# Nanobody variants against swinepox virus protein C9

The target was the uncharacterized swinepox virus protein C9: MNRNMWIVLSCVLYMIYICNGRDVLLYPPHKKTNKVIVKCNGYTNSTYSILYWMVGNNNTFVEQLNSDHYKEKKYNSTEKNEHMYKLRTDLIIYNITSEMEMTKLTCVLSDIYTPIKASIILNNLWSCLNTTQV

The starting binder was a nanobody (VHH): EVQLVESGGGVVQPGGSLRLSCAASGFTISNYIMYWYRQAAGIERELIARIGTDGSTQYVDSVKGRFTISRDNSENTMYLQMNSLRAEDTGLYYCAALNNDPSSERIIDYWGQGTLVTVSS

Co-folded model of the target and the binder:
């Protein structure tokens, strides 16, 4: 039980800790076959920053993918503090296959400065979580 | 109906110049921040330059002094003047437009299809 708690905590902390400071956070989705939503929040002090998803090792933009399987849902930005903005975009995956579970998913906070990225492979996440339940 | 169409790509020798255009239709660029991205083979799409609605510009270090972004709102077109081209500038060049309203989505509203630039001897 304590080992399993530490594994679960490690999986969760990994997802939270991959964002340097408060710039990009991914939220782990539950495993489903029909529809999987991977949430991405970006935090920025610039009105020029943008947030978007890329799929695969070739870093393909979602608009270039089969919309029957991949969609991106964009949300209006919100001002958290004076000069601080929260951005959000969700990657929506329909009818996920085993190959798609092995595909790298990358959320990018892009600006003229060094972009901040967070990536996930769903099979790795779900395998980690299943280990904590076994 | 909304489109961004890049043009002006081609093959050029190292040290040469090209001028890219990004023509918008179905909307006016005057309220949009405009961006140039490029994608080399095996590399993710990277931001290289942006121009704000007030005409302010910024560039990544690798293109500063060589590339100039500009906009002509009356022609509904953005440009990228590329000088002193190098082999590493080879790639597919995309323009993009983002609504300048900070309360909006802050996701690129429109992407072009890209124009290929090849720098080779």
């Amino acid at each position: 039980m304590n080992r399993n708690m530490w594994i679960v905590l490690s999986c969760v902390l990994y997802m939270i800790y991959i964002c340097n400071g408060r710039d990009v956070l991914l939220y782990p989705p539950h495993k489903k076959t029909n529809k999987v939503i991977v949430k991405c929040n970006g935090y920025t002090n610039s009105t020029y920053s943008i947030l978007y998803w890329m799929v695969g090792n070739n870093n393909t933009f979602v608009e270039q993918l089969n919309s029957d399987h991949y969609k991106e849902k964009k949300y209006n930005s919100t001002e958290k503090n004076e000069h601080m903005y929260k951005l959000r975009t969700d990657l929506i995956i329909y009818n996920i296959t085993s190959e798609m579970e092995m595909t790298k998913l990358t959320c990018v906070l892009s600006d003229i400065y060094t972009p901040i990225k967070a990536s996930i492979i769903l099979n790795n996440l779900w395998s980690c979580l299943n280990t904590t339940q076994v | 109906e909304v489109q961004l169409v890049e043009s002006g790509g081609g093959v050029v020798q190292p040290g040469g110049s090209l001028r890219l255009s990004c023509a918008a239709s179905g909307f006016t660029i005057s309220n949009y921040i405009m961006y140039w991205y490029r994608q080399a083979a095996g590399i993710e799409r990277e931001l290289i330059a942006r121009i704000g609605t007030d005409g302010s510009t910024q560039y990544v270090d690798s293109v500063k002094g060589r590339f100039t972004i500009s906009r002509d709102n009356s022609e509904n077109t953005m440009y990228l003047q590329m000088n002193s081209l190098r082999a590493e500038d080879t790639g597919l060049y995309y323009c993009a437009a983002l609504n300048n309203d900070p309360s909006s989505e802050r996701i690129i509203d429109y992407w072009g299809q890209g124009t290929l630039v090849t720098v080779s001897s």

All structures and binding outcomes here were predicted by computation, and none was measured in an assay. Numbering runs sequentially along each chain, and residues belong to the binder unless assigned to the target.

At the start, CDR1 and CDR2 met the target's loop residues Tyr48 and Ile112, while CDR3 lay along target Lys74 to Ser77 and reached target Ile50. Framework residues covered target Phe61, Glu63 and Lys117.

## 1. Ser104→Leu

Ser104→Leu left predicted binding about the same, so the start remained the incumbent, the best design so far. Both residues hydrogen-bonded to target Ser77 through the CDR3 backbone, which may explain why the side chain mattered little.

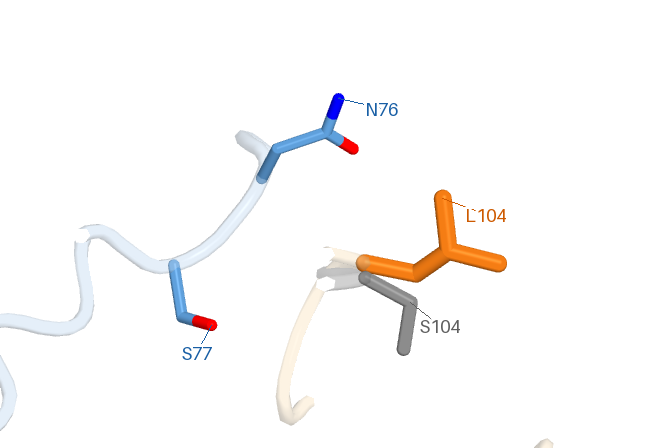
Ser104→Leu, old side chain gray and new orange, beside target Asn76 and Ser77 in blue. The close-ups each come from a single predicted structure, whose polar contacts are dashed; the description keeps to bonds found in a majority of the models.

## 2. Ile33→Val

Ile33→Val made no appreciable difference to predicted binding and was not kept. The shorter CDR1 side chain still rested against target Tyr48. Arg50 gained contacts with target Asp111 and Ile112, without evident benefit.

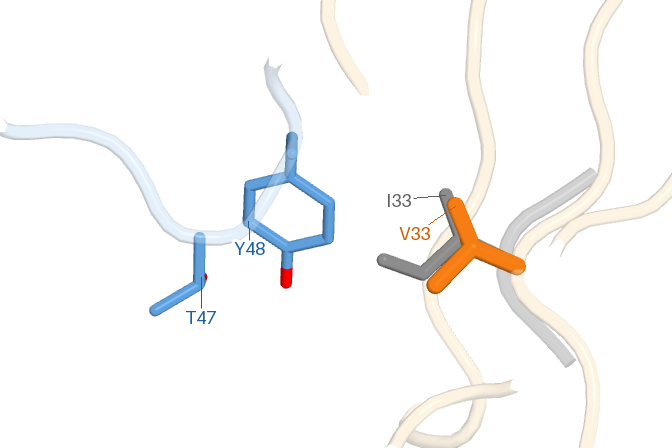
Ile33→Val near target Thr47 and Tyr48.

## 3. Arg50→Val + Gln58→Ile + Ser103→Asn

With Arg50→Val + Gln58→Ile + Ser103→Asn, the candidate was predicted to bind more weakly and was dropped. In CDR2, Arg50 had touched target Tyr48 and Gln58 target Ile112, while Ser103 in CDR3 had only grazed the surface. The new complex could not be modelled reliably, so no contact or single swap could be blamed.

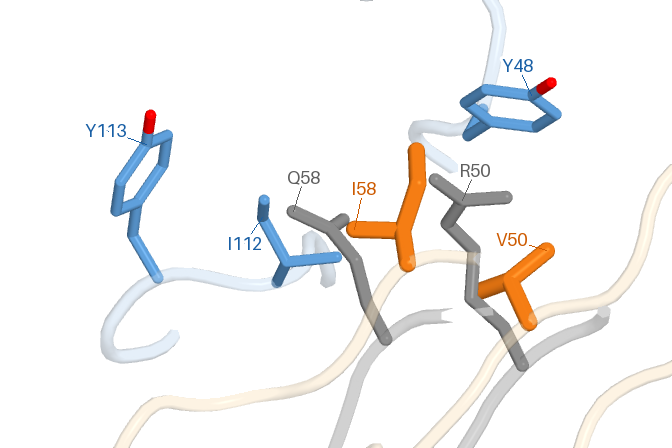
Arg50→Val + Gln58→Ile with target Tyr48, Ile112 and Tyr113.

## 4. Asp109→Leu

Predicted binding held level after Asp109→Leu, and the incumbent stayed. The CDR3 aspartate had lacked a stable contact, whereas leucine lay against target Ile50 and Lys74. The loop also traded hydrogen bonds to target Ser77 for others to target Asn76, so gains and losses may have cancelled.

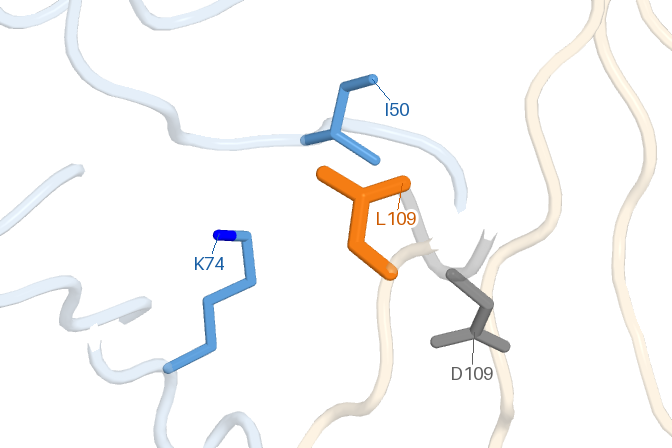
Asp109→Leu beside target Ile50 and Lys74.

## 5. Arg50→Phe

The Arg50→Phe candidate was predicted to bind more tightly and became the incumbent. Arginine had rested on target Tyr48, and phenylalanine reached target Ile112 as well. An aromatic ring plausibly suited the space between these two largely nonpolar side chains.

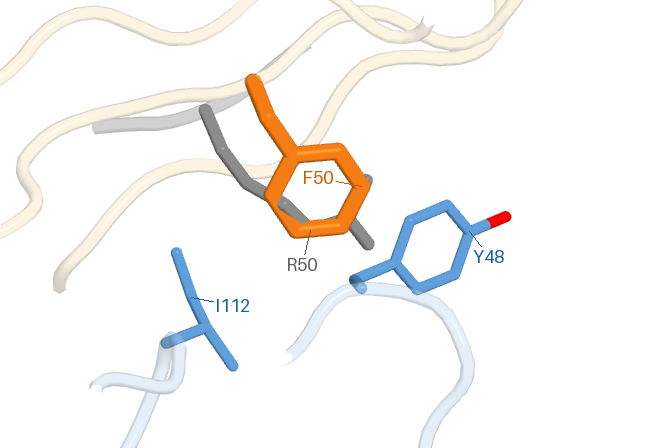
Arg50→Phe with target Tyr48 and Ile112.

## 6. Gln58→Asn + Ile107→Val + Ile108→Pro

Gln58→Asn + Ile107→Val + Ile108→Pro was predicted to bind about as well as the incumbent and was set aside. Asn58 preserved the contact with target Ile112, and Pro108 that with target Ile50. Val107 met target Lys74, where isoleucine had only brushed target Leu51 and Thr89. Further CDR3 contacts appeared, with no net advantage.

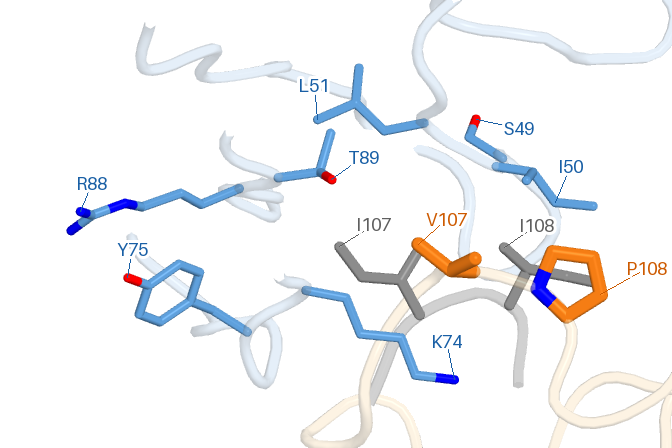
Ile107→Val + Ile108→Pro among target residues including Ile50, Leu51, Lys74 and Thr89.

## 7. Phe50→Arg + Ser104→Leu + Arg106→Glu

Phe50→Arg + Ser104→Leu + Arg106→Glu gave a new incumbent, predicted to bind more tightly. The restored Arg50 touched target Tyr48 but not target Ile112. Glu106 settled against target Lys73, whereas arginine had skimmed target Tyr75 and Ser77. The backbones of Asn100, Asp101 and Leu104 gained hydrogen bonds to target Asn76.

Only Arg106→Glu separated this design from candidate 1, which pointed to that swap. An acidic side chain probably suited target Lys73 and Lys74 better than another positive charge.

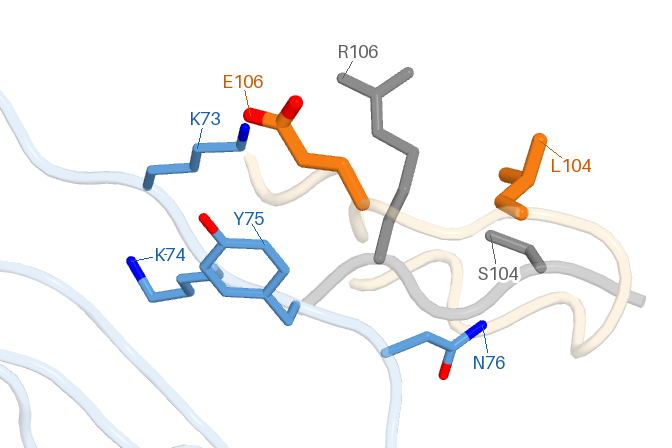
Ser104→Leu + Arg106→Glu along target Lys73 to Asn76, with the old binder laid onto the new pose.

## 8. Ile107→Pro

Ile107→Pro left predicted binding essentially unchanged and was not adopted. Proline retained the packing along target Lys74 to Asn76 but lost the backbone hydrogen bond to target Lys74, consistent with its lack of an amide hydrogen. Rearranged contacts at framework Arg45 may have compensated.

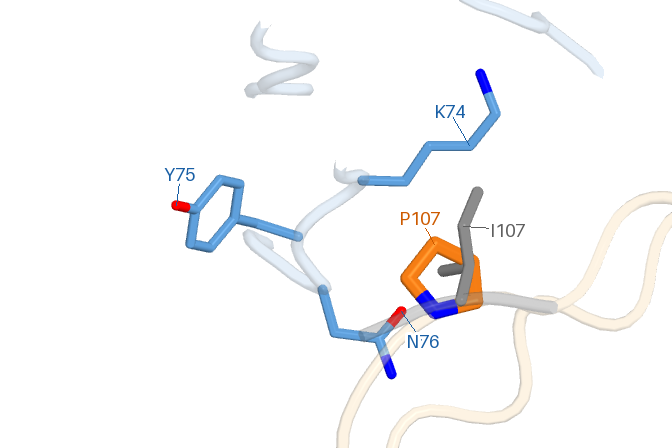
Ile107→Pro beside target Lys74, Tyr75 and Asn76.

## 9. Gln58→Ala

After Gln58→Ala, the nanobody was predicted to bind more tightly, and the swap was carried forward. Alanine still touched target Ile112, and Arg50 gained a salt bridge to target Asp111, although two framework contacts lapsed. The smaller side chain may have given the arginine room.

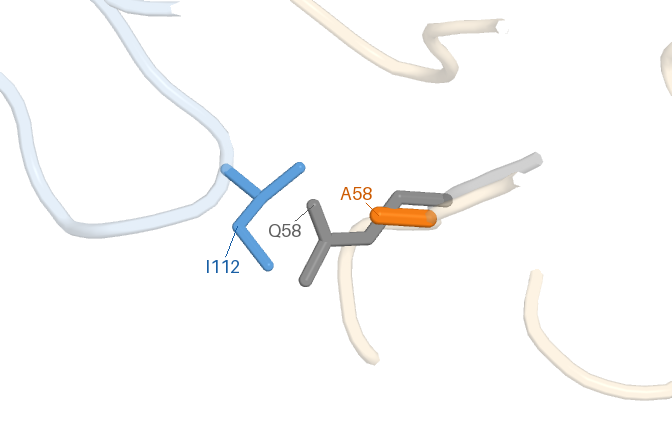
Gln58→Ala next to target Ile112.

## 10. Ala58→Ser

Ala58→Ser brought no clear change in predicted binding, so alanine stayed. Serine also met target Ile112, while Trp111 lost contact with target Phe61. Small size seemed to matter more here than the presence of a hydroxyl.

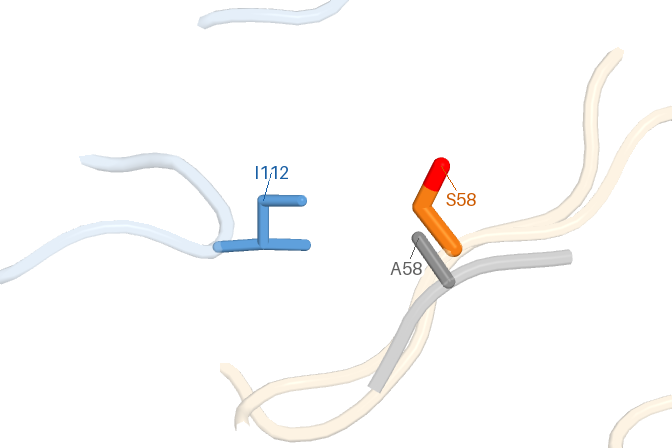
Ala58→Ser next to target Ile112.

## 11. Asp109→Leu

Made on this incumbent, Asp109→Leu was predicted to bind more tightly and was retained. Aspartate had by now formed a salt bridge with target Lys74. Leucine gave that up but lay against both the lysine and target Ile50.

The same swap had been neutral in candidate 4. Ile108 had since lost its contact with target Ile50, in candidate 7, perhaps leaving nonpolar surface for leucine to cover.

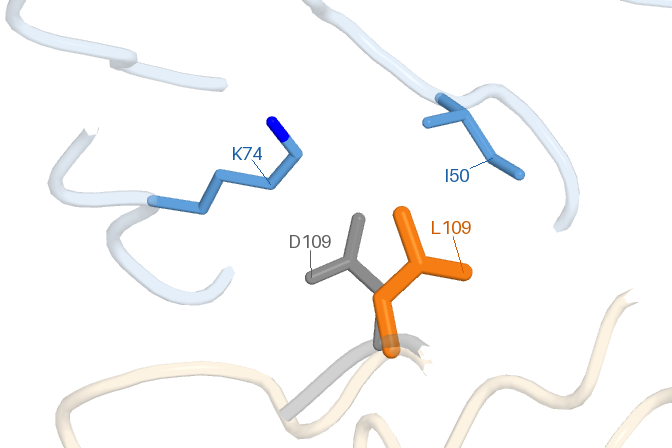
Asp109→Leu with target Ile50 and Lys74.

## 12. Gly52→Leu

The Gly52→Leu candidate roughly matched the incumbent in predicted binding and did not replace it. Leucine in CDR2 leaned on target Tyr48, which glycine had scarcely reached. That gain was possibly offset as Ser56 lost its hydrogen bond to the same tyrosine and Arg50 let go of target Asp111 and Ile112.

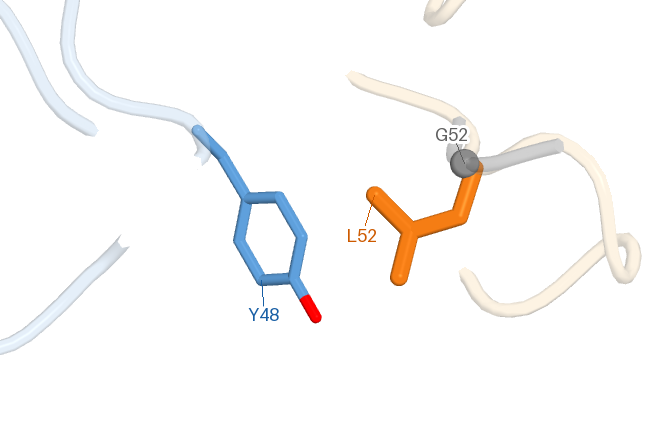
Gly52→Leu beside target Tyr48.

## 13. Gly52→Lys

Gly52→Lys was predicted to bind more weakly, so glycine stayed. Like leucine, lysine reached target Tyr48, and Arg50 lost the same two contacts. This time Ile33 also parted from target Tyr48. A positive charge near Arg50 may have been harder to accommodate than bulk alone.

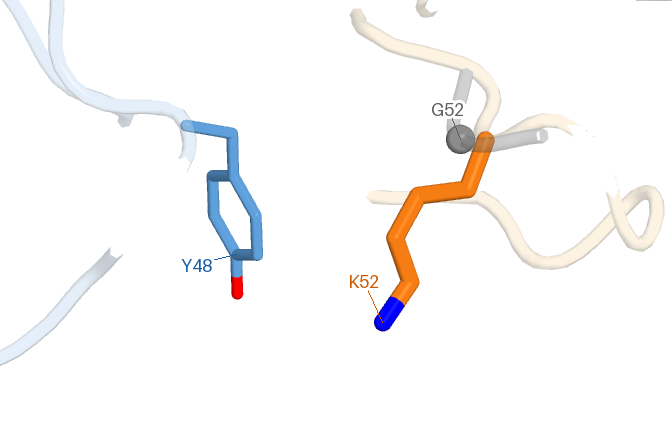
Gly52→Lys beside target Tyr48.

## 14. Leu98→Trp + Asn100→Gln + Leu109→Tyr

Carrying Leu98→Trp + Asn100→Gln + Leu109→Tyr, the candidate was predicted to bind more weakly and was discarded. Trp98 reached target Ile50 and Lys74, where leucine had made only glancing contacts. Tyr109 kept target Lys74 but lost target Ile50, and Gln100 lacked asparagine's hydrogen bonds to target Thr47 and Asn76. Three larger side chains may have crowded CDR3, though their effects could not be separated.

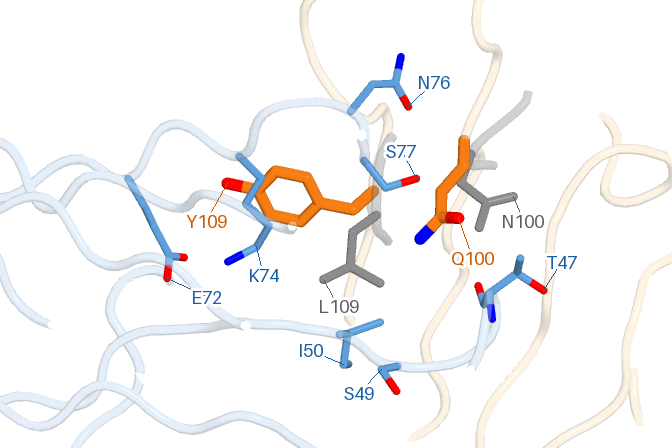
Asn100→Gln + Leu109→Tyr among target residues including Thr47, Ile50, Lys74 and Asn76.

## 15. Ile107→Leu

With Ile107→Leu, the design was predicted to bind more weakly, and the incumbent stood. Leucine preserved isoleucine's contacts with target Lys74 and Asn76 and added target Tyr75. However, neighbouring Glu106 lost its salt bridge to target Lys73 and its contact with target Lys74, suggesting that the altered branching shifted the loop.

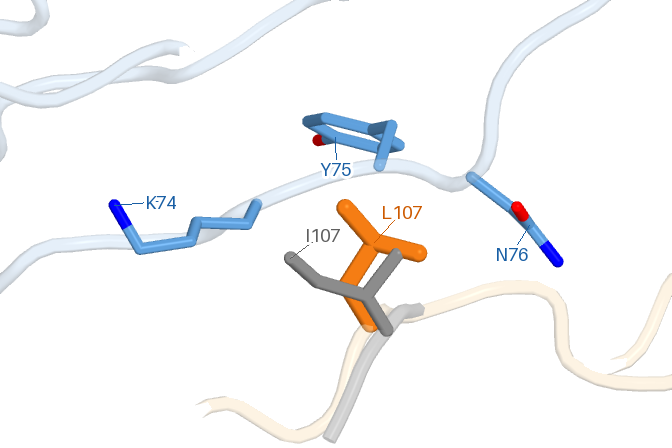
Ile107→Leu along target Lys74, Tyr75 and Asn76.

## The overall best and the target's preferences

Candidate 11 was the overall best, predicted to bind far more tightly than the start. It carried Gln58→Ala + Ser104→Leu + Arg106→Glu + Asp109→Leu, and its interface was modelled with confidence.

Its sequence was: EVQLVESGGGVVQPGGSLRLSCAASGFTISNYIMYWYRQAAGIERELIARIGTDGSTAYVDSVKGRFTISRDNSENTMYLQMNSLRAEDTGLYYCAALNNDPSLEEIILYWGQGTLVTVSS

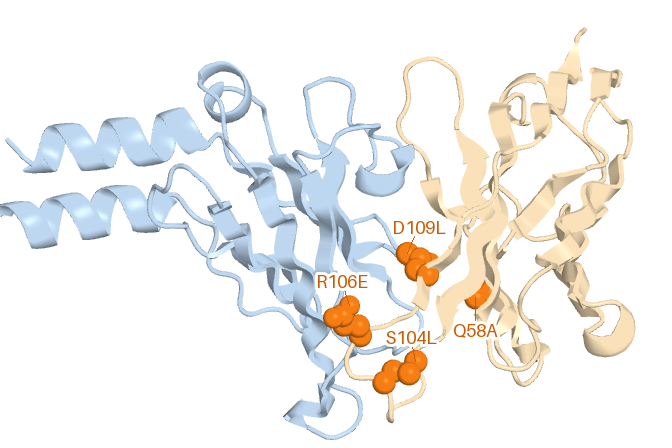
The whole final complex, target pale blue and binder pale orange, with side chains that differ from the start as orange spheres.

The predictions favored a CDR3 whose backbone hydrogen-bonded to target Lys74 and Asn76, with an acidic residue at 106 facing target Lys73 and, in that setting, leucine at 109 covering target Ile50. In CDR2 they favored a small residue at 58 and a side chain at 50 spanning target Tyr48 and Ile112, as phenylalanine did, or arginine alongside Ala58. Isoleucine or valine served at 33. Tyr35 and framework Tyr37, Glu44, Arg45, Leu47 and Trp111 carried much of the remaining interface but were never varied.

The predictions disfavored lysine at 52, leucine at 107, joint enlargement of 98, 100 and 109, and the combination of Val50, Ile58 and Asn103. An added contact often brought no predicted benefit when neighbouring residues lost theirs.